The binder covers a mostly helical surface of HPr, the phosphocarrier protein of Bacillales. Alanine, isoleucine and methionine side chains make much of this surface nonpolar, with threonine, serine and basic residues alongside.

Target sequence: MEKSFKITTAEGLHARPATILVSSVSPFTASVELLYNNKSVNLKSIMGVMAQAVPAGAVVTISANGTDAEELISKVTEVIISQGLGEEC

The binder is a nanobody, and its starting sequence is: EVQLQASGGGLVQPGGSLRLSCAASGIISSLDYVSWYRQAPGKQREVVATIFSDGGTIYQDSVEGRFTISRDMAKNTVYLQMNSLKPEDTAVYFCNAFRLRPGIDEYWGQGTQVTVSS

In silico complex, binder last:
């Protein structure tokens, strides 16, 4: 299960946006990755997300695998939009 | 060098309260934010609450309204006030901190056990 987003925060996925994103998915059992620039990181790791250095305007893909993957993708989509982190693309 | 020490765990009945403390030793003034994590038996470690250097906070949905993260700058301590505790809050609780400058440094404390028995 995967979905792509354009990141719209001025600082990209730095500390606060990264923490918001990680917190939204951490309760789920599915494995989840953030794909950017041909690299994937564990989306449950704040350090990993910040190290990706995702800039404003970048397109990222969130990929989840597991029994609750659909719910995870739905939740992270809701959070990205409601918190102003990005747009579906 | 920063070391974190979590304390305040214990056994409590459902509906009860606990306050966890994460005390920093060493130089804490450069920490940019502090998080509480928890890990229940058989589950992955998850982020529960975060407080940023500007005082902003973020909570996991399942604890929002029940848990409050705060800090005391004079004591170099971050607290997690846990109210209305439920059996599903049973876990080992860890504190975690980041220093974002000059590079990104991550610090972890030892865990403190919270048990909510029905």

Residues are numbered sequentially along each chain, not by an antibody scheme. Every structure and outcome here is computed, and none is measured in an assay.

At the start, the binder's CDR2 lies against target Arg16, Thr19 and Ile20. Tyr33 of CDR1 meets target Ala15 and Ile46, while CDR3 covers Ile46, Met47 and Met50. The framework reaches target Ser26, Pro27, Lys44 and Lys75. Each step makes one replacement in the parent sequence, meaning the best design so far, and is judged against it.

## Step 1: position 54

It seems that serine in place of Asp54, in the binder's CDR2, is unfavorable to predicted binding. The aspartate forms a salt bridge with target Arg16, and with serine the complex cannot be modelled reliably. A short, neutral hydroxyl side chain probably cannot stand in for a carboxylate facing arginine. Asp54 stays.

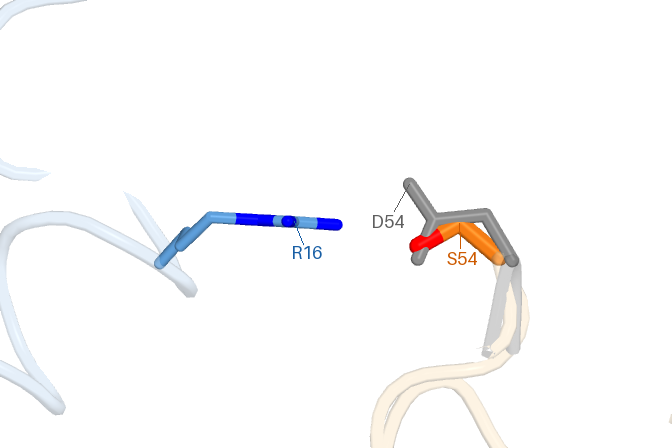
Serine (orange) in place of Asp54 (gray), laid onto the parent's pose beside target Arg16 (blue). Only one of the repeated predictions is pictured each time, with dashes for its possible hydrogen bonds; only those that persist from model to model count as bonds in the text.

## Step 2: position 100

The binder is altered by isoleucine in place of Leu100, in CDR3, and its predicted grip stays about as it was. Leucine rests against target Met50. Isoleucine keeps that contact and also reaches His14, with no evident benefit. Either isomer appears to supply enough nonpolar surface for the methionine, and the parent sequence keeps leucine.

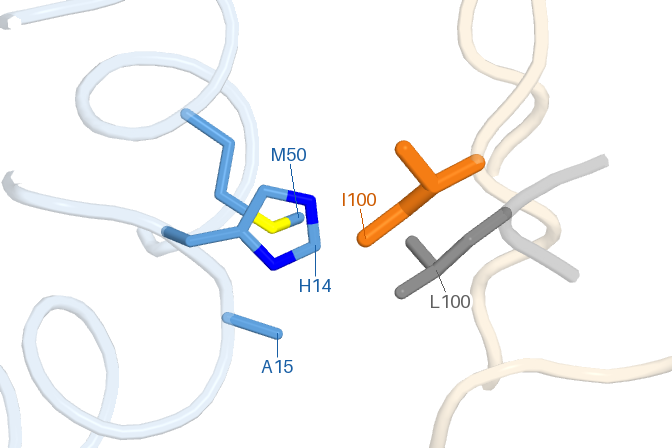
Isoleucine in place of Leu100, with target His14, Ala15 and Met50.

## Step 3: position 33

Lysine in place of Tyr33, in CDR1, gives a severely impaired binder in the prediction. The tyrosine ring lies against target Ala15 and Ile46, whereas the lysine variant finds no dependable placement. These nonpolar neighbors offer nothing to compensate a buried charge, and a flexible chain probably covers them less well than a ring. The replacement is dropped.

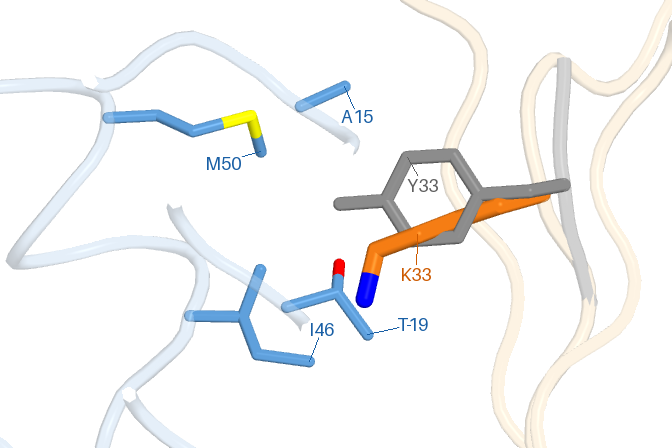
Lysine in place of Tyr33, laid onto the parent's pose near target Ala15, Thr19, Ile46 and Met50.

## Step 4: position 50

For the binder in complex with the target, leucine in place of Thr50 is predicted to reduce affinity sharply. This CDR2 threonine touches target Thr19, and with leucine the binding arrangement becomes uncertain. The larger side chain may crowd a close fit, though the loss of the hydroxyl could also matter. Thr50 is retained.

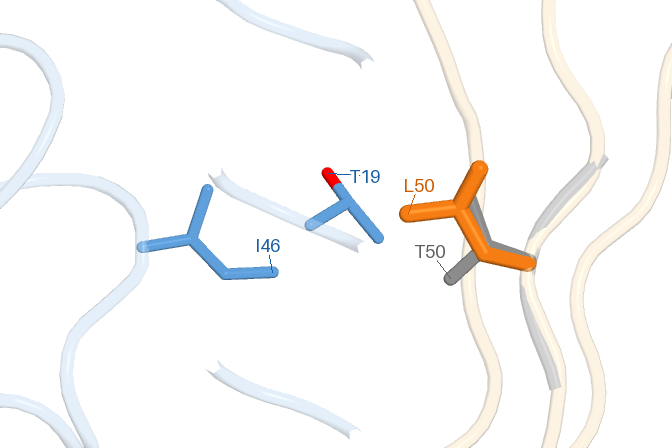
Leucine in place of Thr50, laid onto the parent's pose near target Thr19 and Ile46.

## Step 5: position 98

With glutamine in place of Phe98, in CDR3, the computed effect on binding is strongly unfavorable. Phenylalanine spans target Ile46, Met47 and Met50, and the glutamine variant yields no trustworthy complex. Methionine side chains associate well with aromatic faces, so a polar amide is probably a poor cover for this patch. The parent sequence is unchanged.

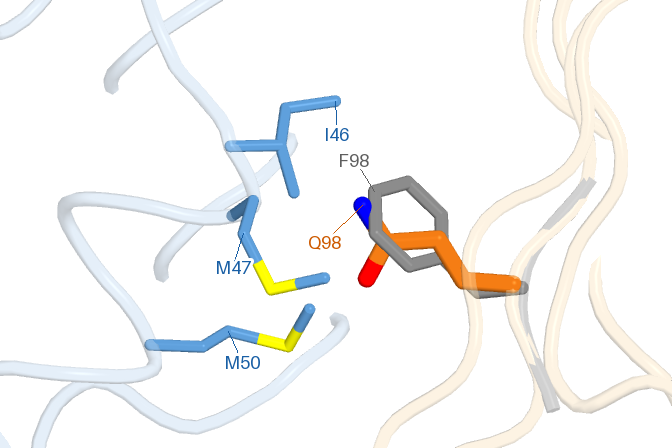
Glutamine in place of Phe98, laid onto the parent's pose near target Ile46, Met47 and Met50.

## Step 6: position 52

Methionine in place of Phe52, in CDR2, seems highly unfavorable to modelled binding. The ring sits against target Arg16 and Thr19, and without it the binder has no well-defined position. Methionine is still hydrophobic, which suggests that the site also depends on shape, perhaps a flat face beside the arginine. Phe52 stays.

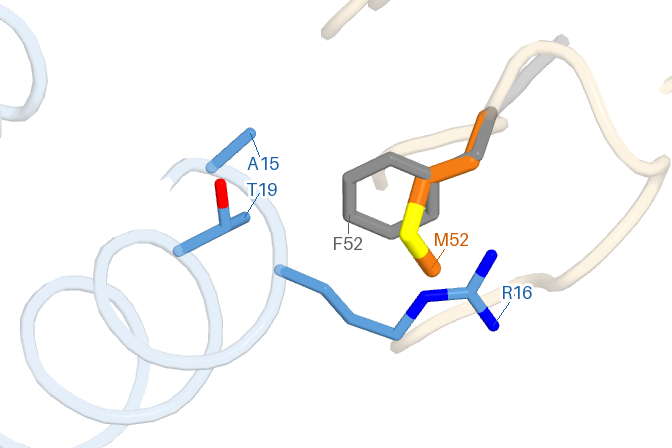
Methionine in place of Phe52, laid onto the parent's pose near target Ala15, Arg16 and Thr19.

## Step 7: position 58

The binder is altered by valine in place of Ile58, in CDR2, and its predicted grip tightens. Isoleucine touches target Thr19 and Ile20, while valine here touches only Ile20. The contacts alone do not explain the gain, although a side chain shorter by one carbon may let the loop settle more comfortably against the helix. Val58 enters the parent sequence.

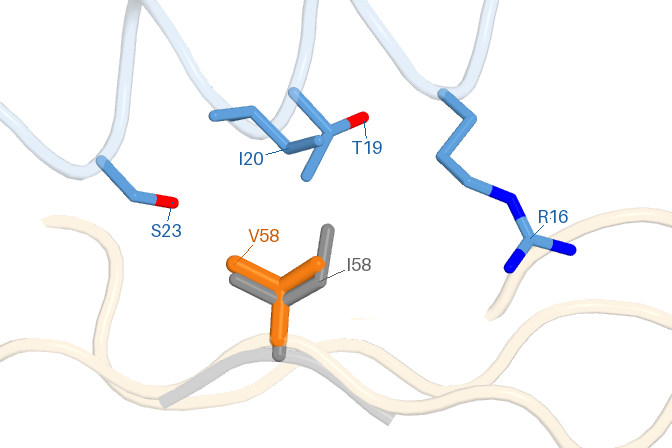
Valine in place of Ile58, with target Arg16, Thr19, Ile20 and Ser23.

## Step 8: position 101

Proline in place of Arg101, in CDR3, earns the verdict of an improved binder in the prediction. Neither residue makes lasting contact with the target, but the loop's contacts shift. Binder Pro102 now meets target Met50 and Ala51, while binder Ile104 leaves Met47 and Met50. The effect is presumably indirect, through a more constrained backbone or the removal of a positive charge. Pro101 is carried forward alongside Val58.

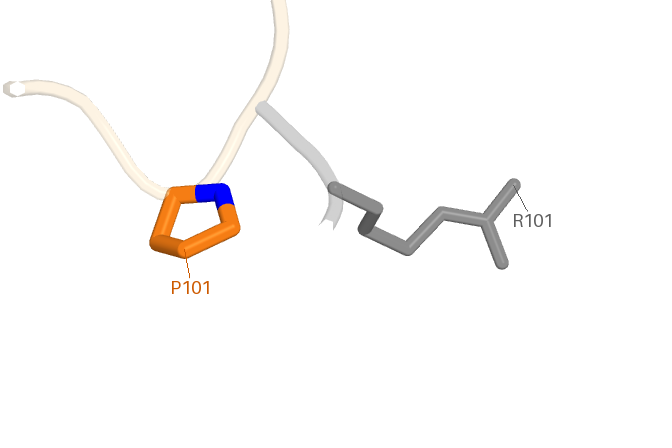
Proline in place of Arg101, with the earlier binder laid onto the new pose and no target residue near enough to draw.

## Step 9: position 54

Tryptophan in place of Asp54 is expected to lower affinity greatly. The parent's salt bridge to target Arg16 has no counterpart in the variant, whose docking is unresolved. Aromatic rings can pair with arginine, but serine and tryptophan both fare poorly here, which points to the negative charge as the useful feature. Bulk may add a further penalty. Asp54 remains.

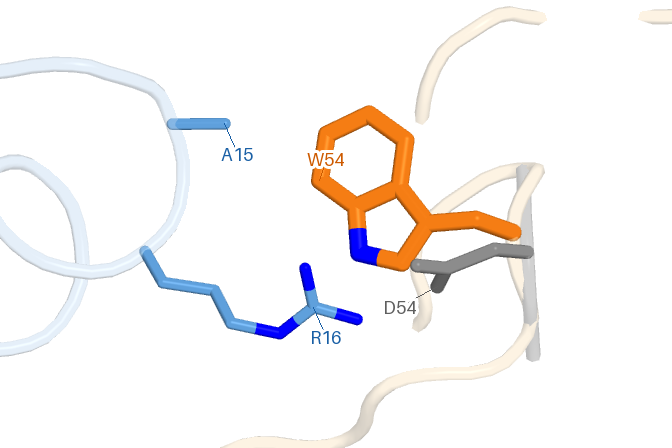
Tryptophan in place of Asp54, laid onto the parent's pose near target Ala15 and Arg16.

## Step 10: position 58

For isoleucine in place of Val58, the predicted effect on binding is very unfavorable. In the current parent, valine contacts both target Thr19 and Ile20, but the restored isoleucine holds no consistent contact at all. Since it does reach both in the starting design, the extra carbon may be harder to accommodate once Pro101 is present. Both comparisons favor valine, which stays.

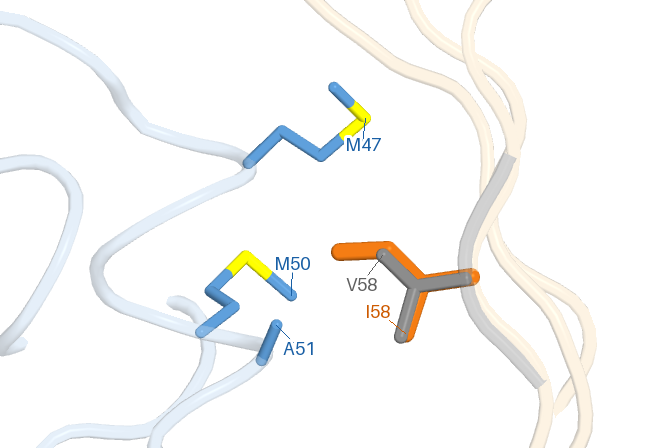
Isoleucine in place of Val58, with the earlier binder laid onto the new pose and target Met47, Met50 and Ala51 drawn.

## Step 11: position 33

It seems that arginine in place of Tyr33 is deeply unfavorable to computed binding. Tyrosine at this stage lies against target Ala15 and Met50, and the arginine variant cannot be placed with any certainty. Together with the lysine result, this suggests that the nonpolar site disfavors a positive charge, even one carried on a flat guanidinium group. The replacement is discarded.

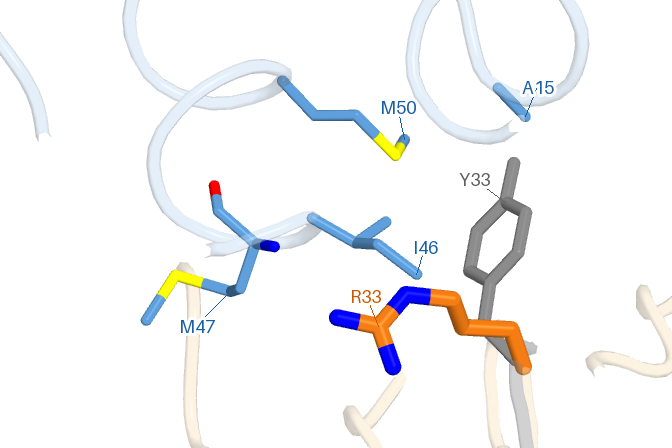
Arginine in place of Tyr33, laid onto the parent's pose near target Ala15, Ile46, Met47 and Met50.

## Step 12: position 33

The binder is altered by phenylalanine in place of Tyr33, and its predicted grip becomes much tighter. The ring keeps target Ala15 and Met50 and adds Ile46. In CDR3, binder Ile104 returns to target Met47 and Met50, while Pro102 releases Met50 and Ala51. Only a hydroxyl is removed, so the likely explanation is that a wholly nonpolar ring sits better in this hydrophobic site. Phe33 joins Val58 and Pro101 in the parent sequence.

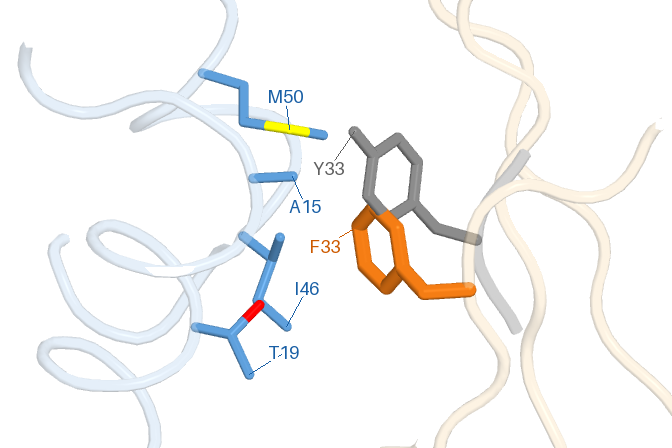
Phenylalanine in place of Tyr33, with target Ala15, Thr19, Ile46 and Met50.

## Step 13: position 98

Alanine in place of Phe98 makes a greatly impaired binder, as modelled. Where the ring covers target Ile46, Met47 and Met50, the methyl group reaches only Met47. Binder Phe33 picks up Met47 as well, but binder Ile104 loses Met50. Alanine probably leaves a gap that its neighbors cannot fill, so being nonpolar is not enough here. Phe98 is kept.

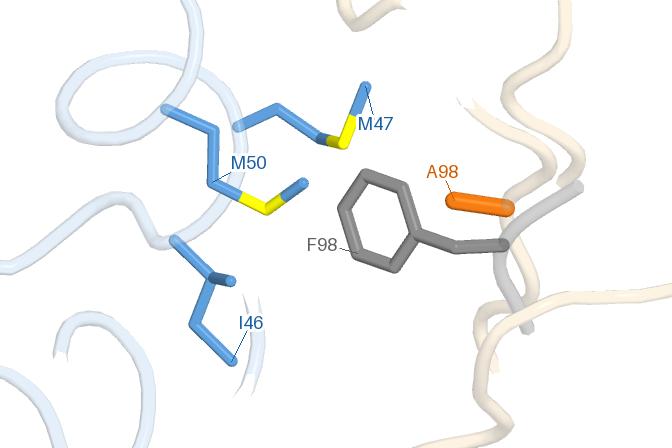
Alanine in place of Phe98, with target Ile46, Met47 and Met50.

## Step 14: position 98

In the modelled complex, tyrosine in place of Phe98 is an affinity-reducing change. The new ring still touches target Ile46, Met47 and Met50, and binder Ile104 gains Ala51, so lost contacts do not account for the decline. As at position 33, a hydroxyl may be costly among nonpolar side chains. The penalty is milder than with alanine, but the parent sequence stands.

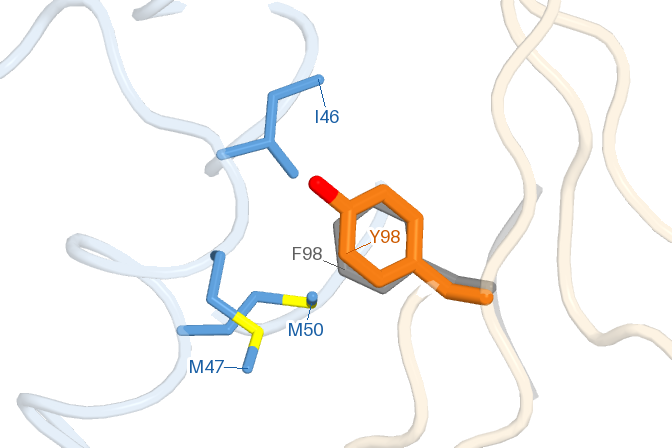
Tyrosine in place of Phe98, with target Ile46, Met47 and Met50.

## Step 15: position 52

With leucine in place of Phe52, the expected effect on binding is strongly unfavorable. Phenylalanine now lies against target Ala15 as well as Arg16 and Thr19, while the leucine variant gives no reliable arrangement. Like methionine, leucine offers hydrophobic bulk without a ring, which supports the inference that a flat side chain suits this spot. Phe52 remains.

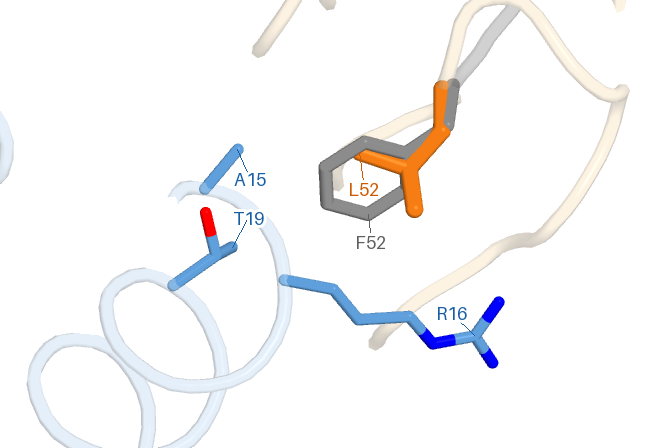
Leucine in place of Phe52, laid onto the parent's pose near target Ala15, Arg16 and Thr19.

## Step 16: position 98

Tryptophan in place of Phe98 appears highly unfavorable to predicted binding. The indole keeps target Ile46 and Met50 but loses the contact that phenylalanine makes with Met47. The larger ring system probably cannot take the same orientation. Smaller, larger and more polar residues all fare worse here, suggesting a close fit to phenylalanine, which is retained.

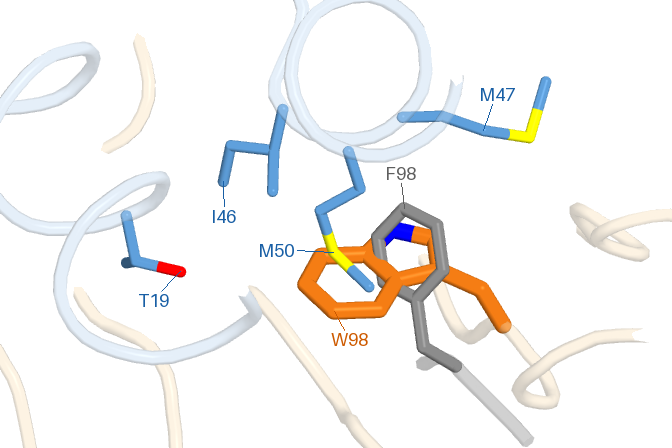
Tryptophan in place of Phe98, with target Thr19, Ile46, Met47 and Met50.

## Step 17: position 52

The binder is altered by tryptophan in place of Phe52, and its predicted grip loosens greatly. Tryptophan preserves the contacts with target Ala15, Arg16 and Thr19, but its surroundings change. Binder Val47 loses target Val22 and Ser23, and binder Val58 loses Thr19, which Phe33 now touches. The bigger ring may lever nearby residues off the helix, so size seems to matter as well as aromatic character. The replacement is not kept.

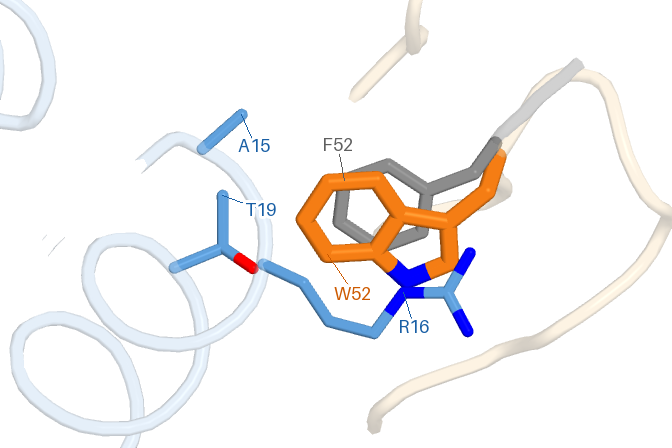
Tryptophan in place of Phe52, with target Ala15, Arg16 and Thr19.

## The resulting design

The best design is the one from step 12, with phenylalanine in place of Tyr33, valine in place of Ile58 and proline in place of Arg101. Its predicted binding is far better than that of the starting design, and its interface is modelled with confidence.

Final sequence: EVQLQASGGGLVQPGGSLRLSCAASGIISSLDFVSWYRQAPGKQREVVATIFSDGGTVYQDSVEGRFTISRDMAKNTVYLQMNSLKPEDTAVYFCNAFRLPPGIDEYWGQGTQVTVSS

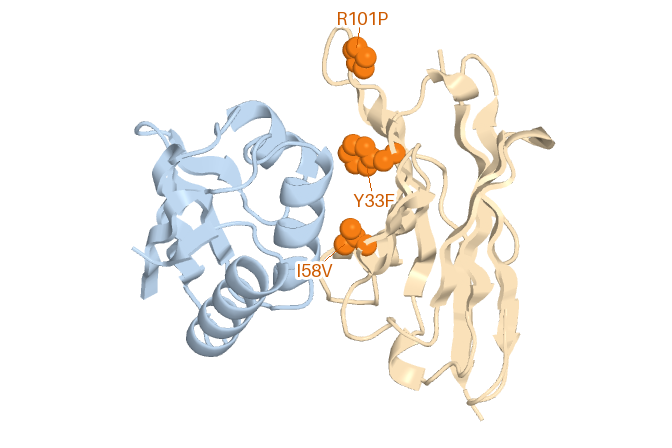
The whole final complex, with the target in pale blue, the binder in pale orange and the side chains that differ from the start as orange spheres.

## What the target wants

The predictions favor plain phenyl rings over the target's Ala15, Ile46, Met47 and Met50, supplied by binder Phe33 and Phe98. Binder Leu100 and Ile104 add aliphatic cover for the methionines, and isoleucine serves about equally well at position 100. Proline is preferred to arginine at 101, apparently without touching the target.

Along target Arg16, Thr19 and Ile20, the predictions favor a negative charge at binder position 54, phenylalanine at 52 and compact side chains, threonine at 50 and valine at 58. The framework also takes part, with a hydrogen bond from Gln44 to target Lys44, another from the Val47 backbone to target Ser26, and a salt bridge from Asp61 to target Lys75. No step tests those positions, so their importance is unknown.

The changes to avoid, by these predictions, are a positive charge at 33, a ring hydroxyl at 33 or 98, a small or polar residue at 98, an aliphatic residue at 52 and loss of the acid at 54. Extra bulk is also disfavored, whether as tryptophan at 52 or 98, leucine at 50 or isoleucine at 58.